# A minibinder for a bacterial cupin

The target is a bacterial quercetin dioxygenase-like cupin family protein.

Target sequence: MLQSDLFQIESETEWQDLGNGIKRQIFGYDEQIMLVKAKFEAEAVGVLHEHYHAQVTYVESGVFEMTIGDEKKVIRKGDGFYAPPHVFHGCVCIEPGILIDVFSPHREDFL

Starting binder: GEDDEERFERYFEAFMEQMEDYEEFYKKKAKKNGEDDEEFLEKFYKKMEKMMEKFFEQFEKGALQ

Nothing here is measured: all structures and outcomes are computed predictions.

## Round 1: A14Y and Q18I

The starting binder is our template, the design to beat. In its first helix, Ala14 rests against target Leu48 and Phe88, while Gln18 hydrogen-bonds to the target backbone at Gly46 and Leu48. What happens with tyrosine and isoleucine in their places?

Prediction: The modelled interaction gets weaker, and no reliable pose emerges. Tyrosine may crowd the site, and isoleucine's side chain cannot hydrogen-bond.

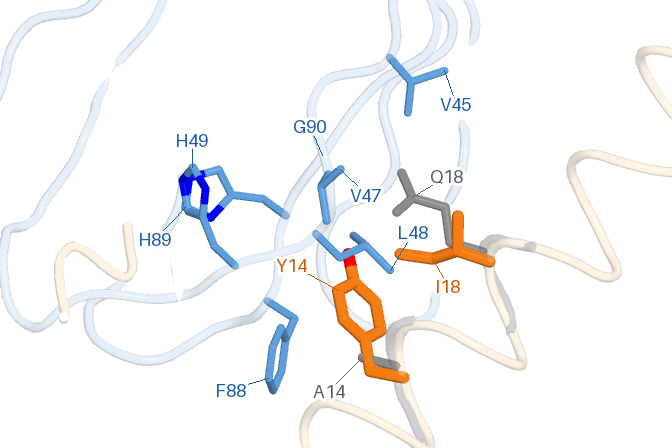
A14Y and Q18I overlaid on the template's pose, old side chains gray and new orange, with target residues including Leu48 and Phe88 in blue. The close-ups each come from a single predicted structure, whose polar contacts are dashed; the text follows the consensus of the predictions, so the two can differ.

## Round 2: A14M and Y22F

Further along that helix, Tyr22 lies against target Val45 and Val92. What if it loses its hydroxyl while binder Ala14 becomes methionine?

Prediction: Predicted affinity falls. The binder's placement is uncertain; position 14 may lack room, though the hydroxyl could also matter.

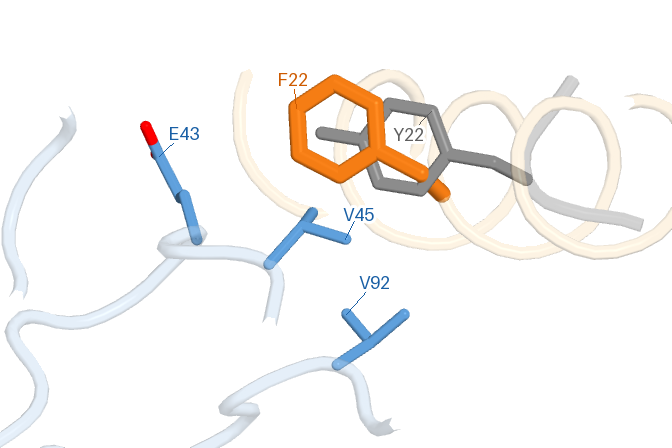
Y22F beside target Glu43, Val45 and Val92.

## Round 3: Y11K, Q18L and K54E

Binder Tyr11 touches target His49 and Phe88 and hydrogen-bonds to Glu50. Lys54, in the binder's second helix, bonds to target Leu18's backbone. How do lysine and glutamate fare there, with leucine replacing binder Gln18?

Prediction: The swaps weaken the modelled interaction, leaving no dependable pose. Losing hydrogen-bonding groups at several sites is a plausible cause.

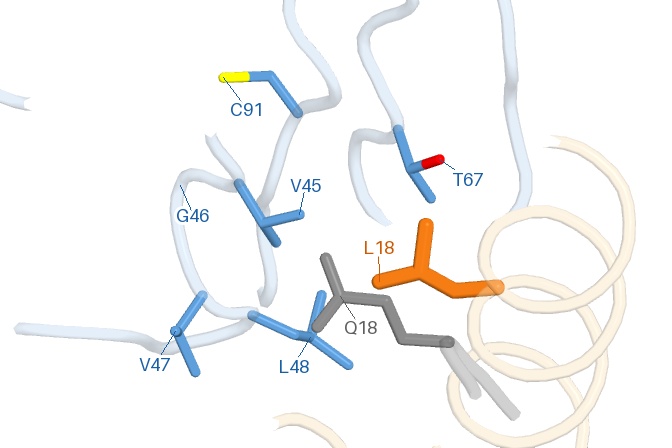
Q18L near target Gly46, Val47 and Leu48.

## Round 4: Y11E and F25L

Phe25, in the binder's first helix, leans on target Val92. Suppose it becomes leucine and binder Tyr11 becomes glutamate: what follows?

Prediction: Predicted affinity drops, and the binder cannot be placed reliably. The new carboxylate may repel target Glu50, and both aromatic rings are gone.

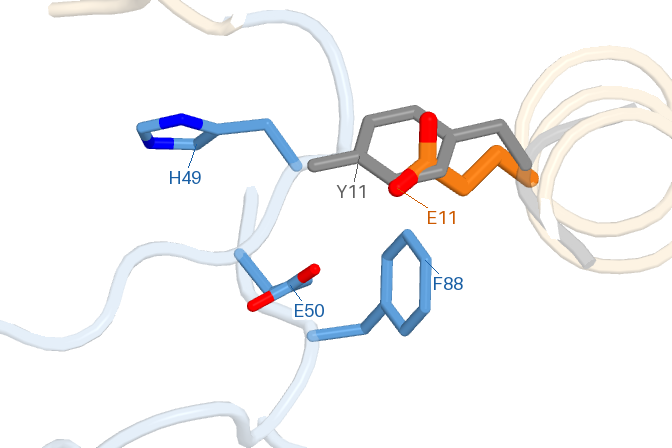
Y11E with target His49, Glu50 and Phe88.

## Round 5: R10K, A14V and K54E

Binder Arg10, also in the first helix, forms a salt bridge with target Glu50 and touches Phe88. What comes of lysine here, alongside valine for binder Ala14 and glutamate for Lys54?

Prediction: A weaker modelled interaction results, without a trustworthy pose. Branched valine may fit poorly, and glutamate cannot donate Lys54's hydrogen bond, but neither effect is isolated.

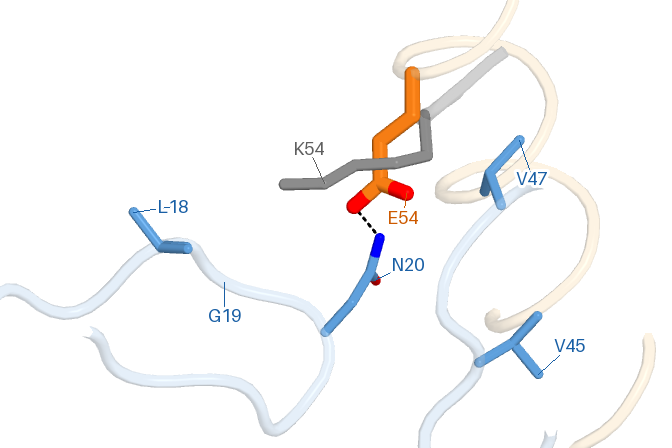
K54E near target Leu18, Asn20 and Val47.

## Round 6: Y26F

Tyr26, in the binder's first helix, touches target Glu43. Does its hydroxyl matter?

Prediction: Predicted affinity holds about level. Phenylalanine still meets target Glu43 and also reaches Val92, so the hydroxyl seems dispensable. The template remains the starting design.

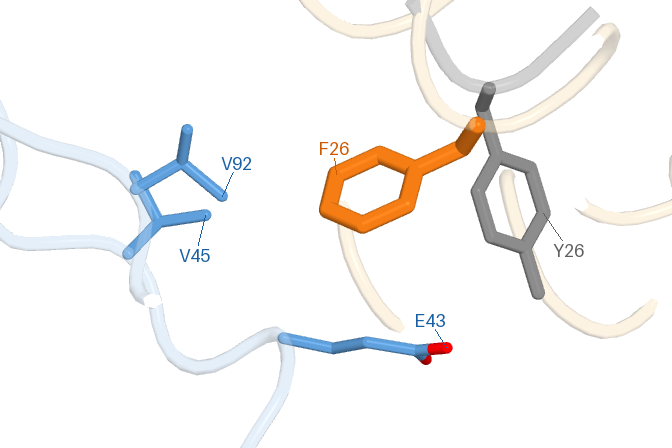
Y26F beside target Glu43, Val45 and Val92.

## Round 7: R7Y and R10K

Binder Arg7 only grazes target Glu50, the salt-bridge partner of binder Arg10. What if these arginines become tyrosine and lysine, respectively?

Prediction: The modelled interaction weakens, with no clear pose to inspect. Both rounds containing R10K lose ground, hinting that arginine's broad, flat tip suits this site, though the swap is never tested alone.

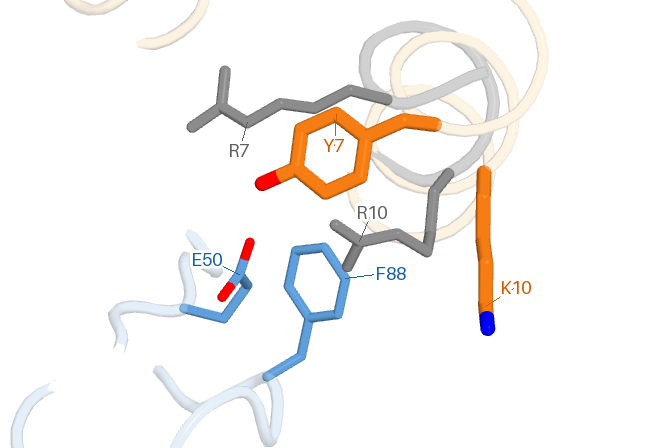
R7Y and R10K overlaid on the template's pose, with target Glu50 and Phe88.

## Round 8: E35L and L64F

Binder Glu35, in the connecting loop, and Leu64, in the tail, have no steady target contact. What do leucine and phenylalanine change?

Prediction: Predicted affinity rises, and both swaps enter the template. Phe64 settles against target Val47 and His49, its backbone hydrogen-bonding to Arg107. Binder Lys47 also gains a salt bridge to target Glu43. The ring may anchor the tail; Leu35 makes no lasting contact but could contribute indirectly.

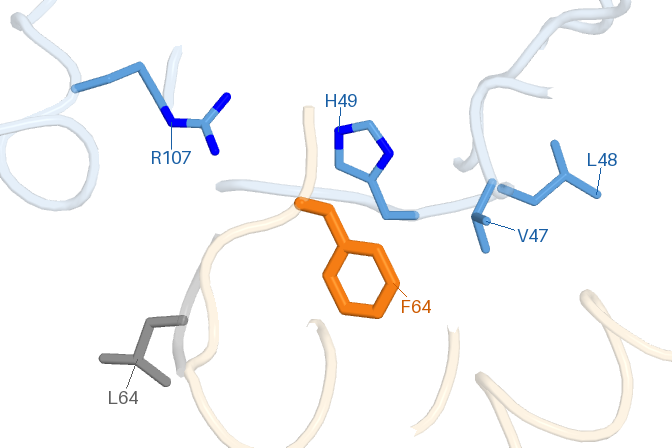
L64F near target Val47, His49 and Arg107, with the old binder overlaid on the new pose.

## Round 9: Y11V and A63T

In the binder's tail, Ala63 brushes target Arg107 and Asp109. How does threonine do there, with valine replacing binder Tyr11 beside target Glu50?

Prediction: Predicted affinity falls sharply, and the pose becomes unreliable. Valine lacks tyrosine's reach and hydroxyl. Every variant replacing Tyr11 fares worse, suggesting it matters, although each carries other swaps.

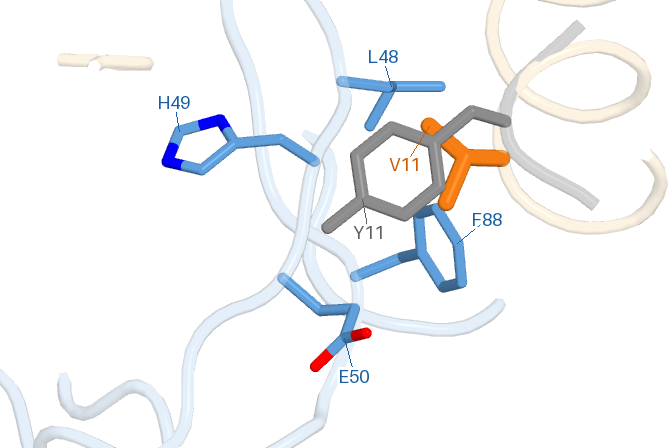
Y11V with target His49, Glu50 and Phe88.

## Round 10: Q18Y, A63K and F64L

Binder Gln18 bonds to the target backbone, Ala63 makes only glancing contact, and Phe64 covers target Val47 and His49. Where do tyrosine, lysine and leucine take us?

Prediction: The modelled interaction gets much weaker, with no convincing placement. Removing both the glutamine amide and the tail's ring probably loosens separate parts of the interface.

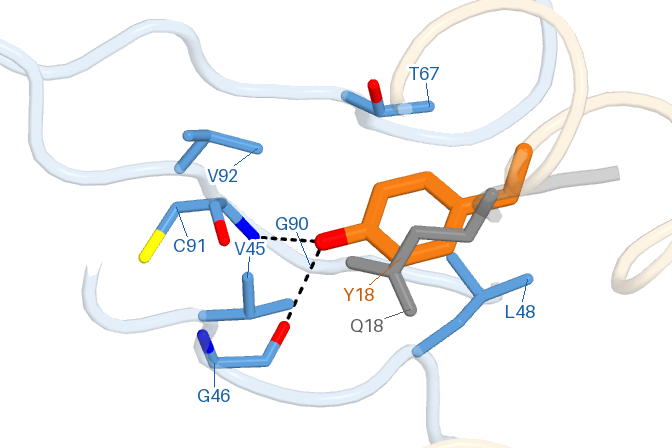
Q18Y among target Val45, Gly46, Leu48 and Val92.

## Round 11: K29R

Lys29, late in the binder's first helix, forms a salt bridge with target Glu43. Does it matter which positive residue sits here?

Prediction: The modelled interaction gets stronger, and Arg29 joins the template. It keeps the bridge and adds a hydrogen bond to target Ile94's backbone, probably because its guanidinium group can serve both partners.

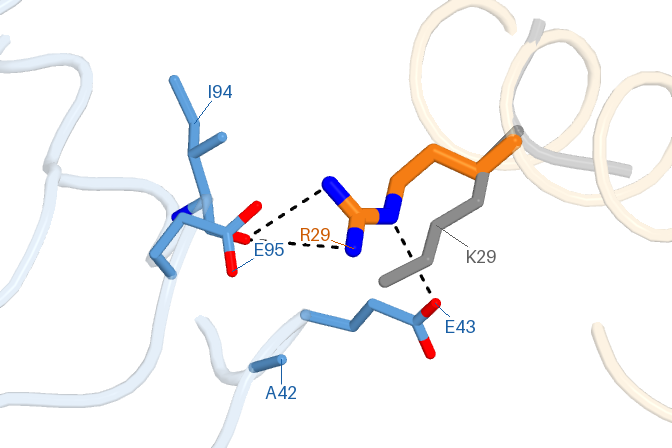
K29R with target Glu43 and Ile94.

## Round 12: F25Y

Binder Phe25 now lies against target Glu43 and Val92. What does adding a hydroxyl do?

Prediction: This lone swap brings a steep fall in predicted affinity. Tyr25 keeps target Val92 but loses Glu43, and binder Arg29 loses its bond to target Ile94. The hydroxyl may crowd this snug corner and displace the arginine.

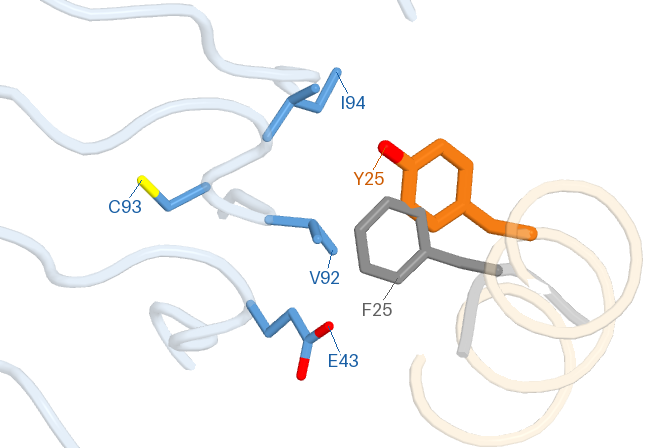
F25Y beside target Glu43, Val92 and Ile94.

## Round 13: R29F, F55I and A63R

Binder Arg29 engages target Glu43 and Ile94, second-helix Phe55 skims target Val47, and Ala63 touches target Asp109. What about phenylalanine, isoleucine and arginine, respectively?

Prediction: The modelled interaction weakens greatly. Phe29 touches target Glu43 but loses the salt bridge and backbone bond, a likely cost. Binder Ile55 meets target Val47 as Phe64 loses it, and Arg63 finds no steady partner.

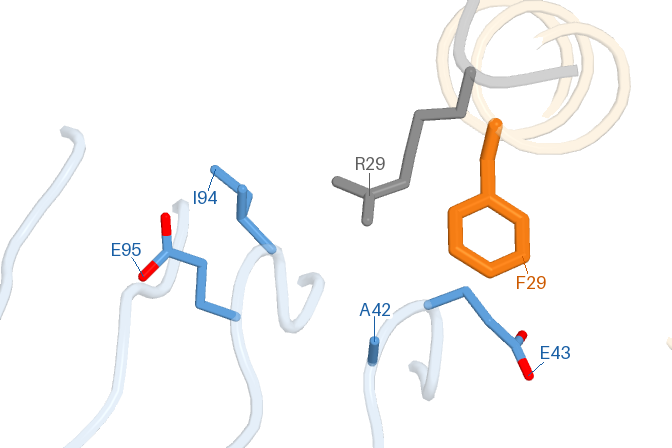
R29F near target Glu43 and Ile94.

## Round 14: E53K

Glu53, in the binder's second helix, has no regular target contact. Does reversing its charge register?

Prediction: Predicted affinity is essentially unchanged, and the template keeps Glu53. Lysine finds no partner either, presumably explaining the indifference.

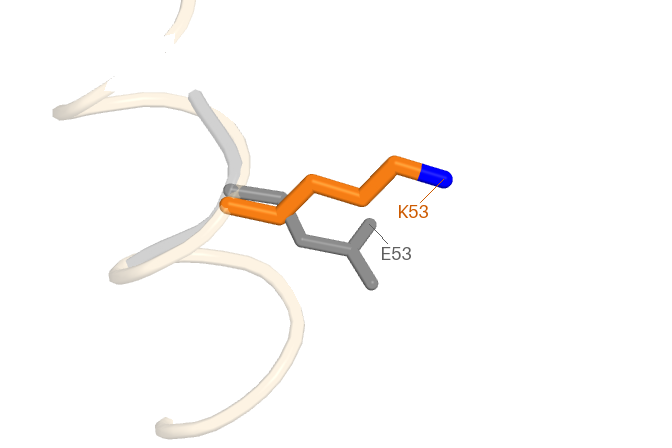
E53K, with no target residue close enough to draw.

## Round 15: Y26I and Q65I

Binder Tyr26 touches target Glu43, while terminal Gln65 contacts target Leu18 and hydrogen-bonds to Arg24 and Asp101. What if both become isoleucine?

Prediction: The modelled interaction stays about the same, so neither swap is kept. Ile26 still touches target Glu43, Ile65 meets target Leu18 and Ile22, and binder Phe25 reaches target Ile94. Added nonpolar contact may offset the lost hydrogen bonds.

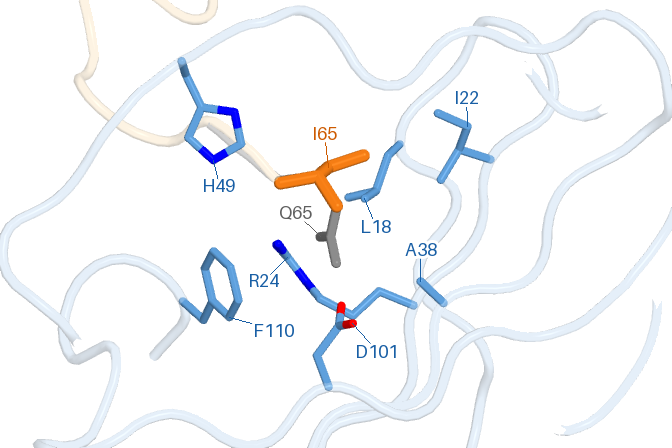
Q65I among target Leu18, Ile22, Arg24 and Asp101.

## Round 16: E23R, Y26I and A63S

Glu23, in the binder's first helix, lacks a steady target partner; Tyr26 touches target Glu43, and Ala63 target Asp109. How do arginine, isoleucine and serine compare?

Prediction: Predicted affinity rises, and the template takes all three. Ser63 hydrogen-bonds to target Asp109, Ile26 preserves the old contact, and Arg23 remains unpartnered. Binder Phe25 reaches target Ile94, while binder Lys43 and Lys47 form salt bridges with target Glu43. Serine's small hydroxyl plausibly suits the carboxylate, but no swap can take sole credit.

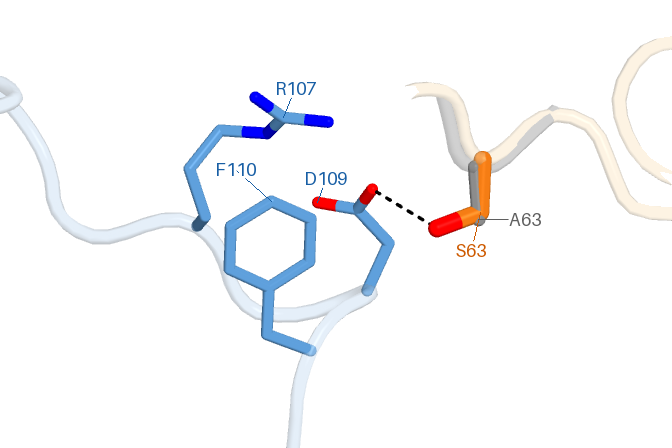
A63S beside target Arg107, Asp109 and Phe110.

## What does this target want?

The best design comes from round 16. It carries E23R, Y26I, K29R, E35L, A63S and L64F, and its predicted affinity is far above the starting binder's.

Final binder: GEDDEERFERYFEAFMEQMEDYREFIKKRAKKNGLDDEEFLEKFYKKMEKMMEKFFEQFEKGSFQ

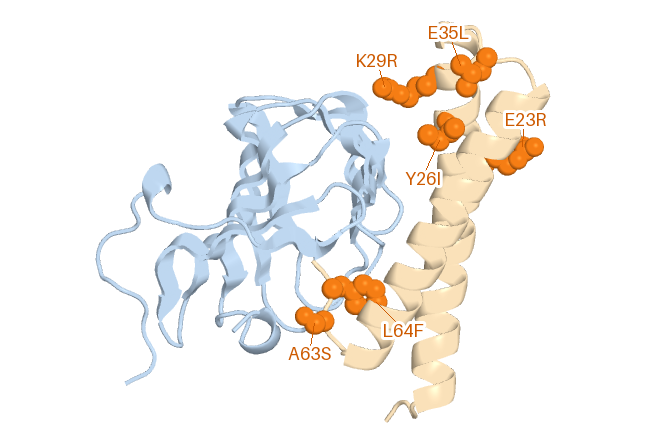
The final complex, target pale blue and binder pale orange, with side chains that differ from the start as orange spheres.

Along the binder's first helix, the predictions favor Arg10 and Tyr11 against target Glu50 and Phe88, a small residue at 14, and Gln18's amide facing the target backbone, though this evidence comes from combined swaps. Single swaps speak more clearly: phenylalanine over tyrosine at 25, and arginine over lysine at 29, beside acidic target Glu43.

In the tail, they favor an aromatic ring at 64 and, tentatively, serine at 63. Binder positions 26, 53 and 65 appear tolerant. They discourage enlarging Ala14, replacing Tyr11 or Gln18, adding a hydroxyl at 25 and, less certainly, making position 54 acidic.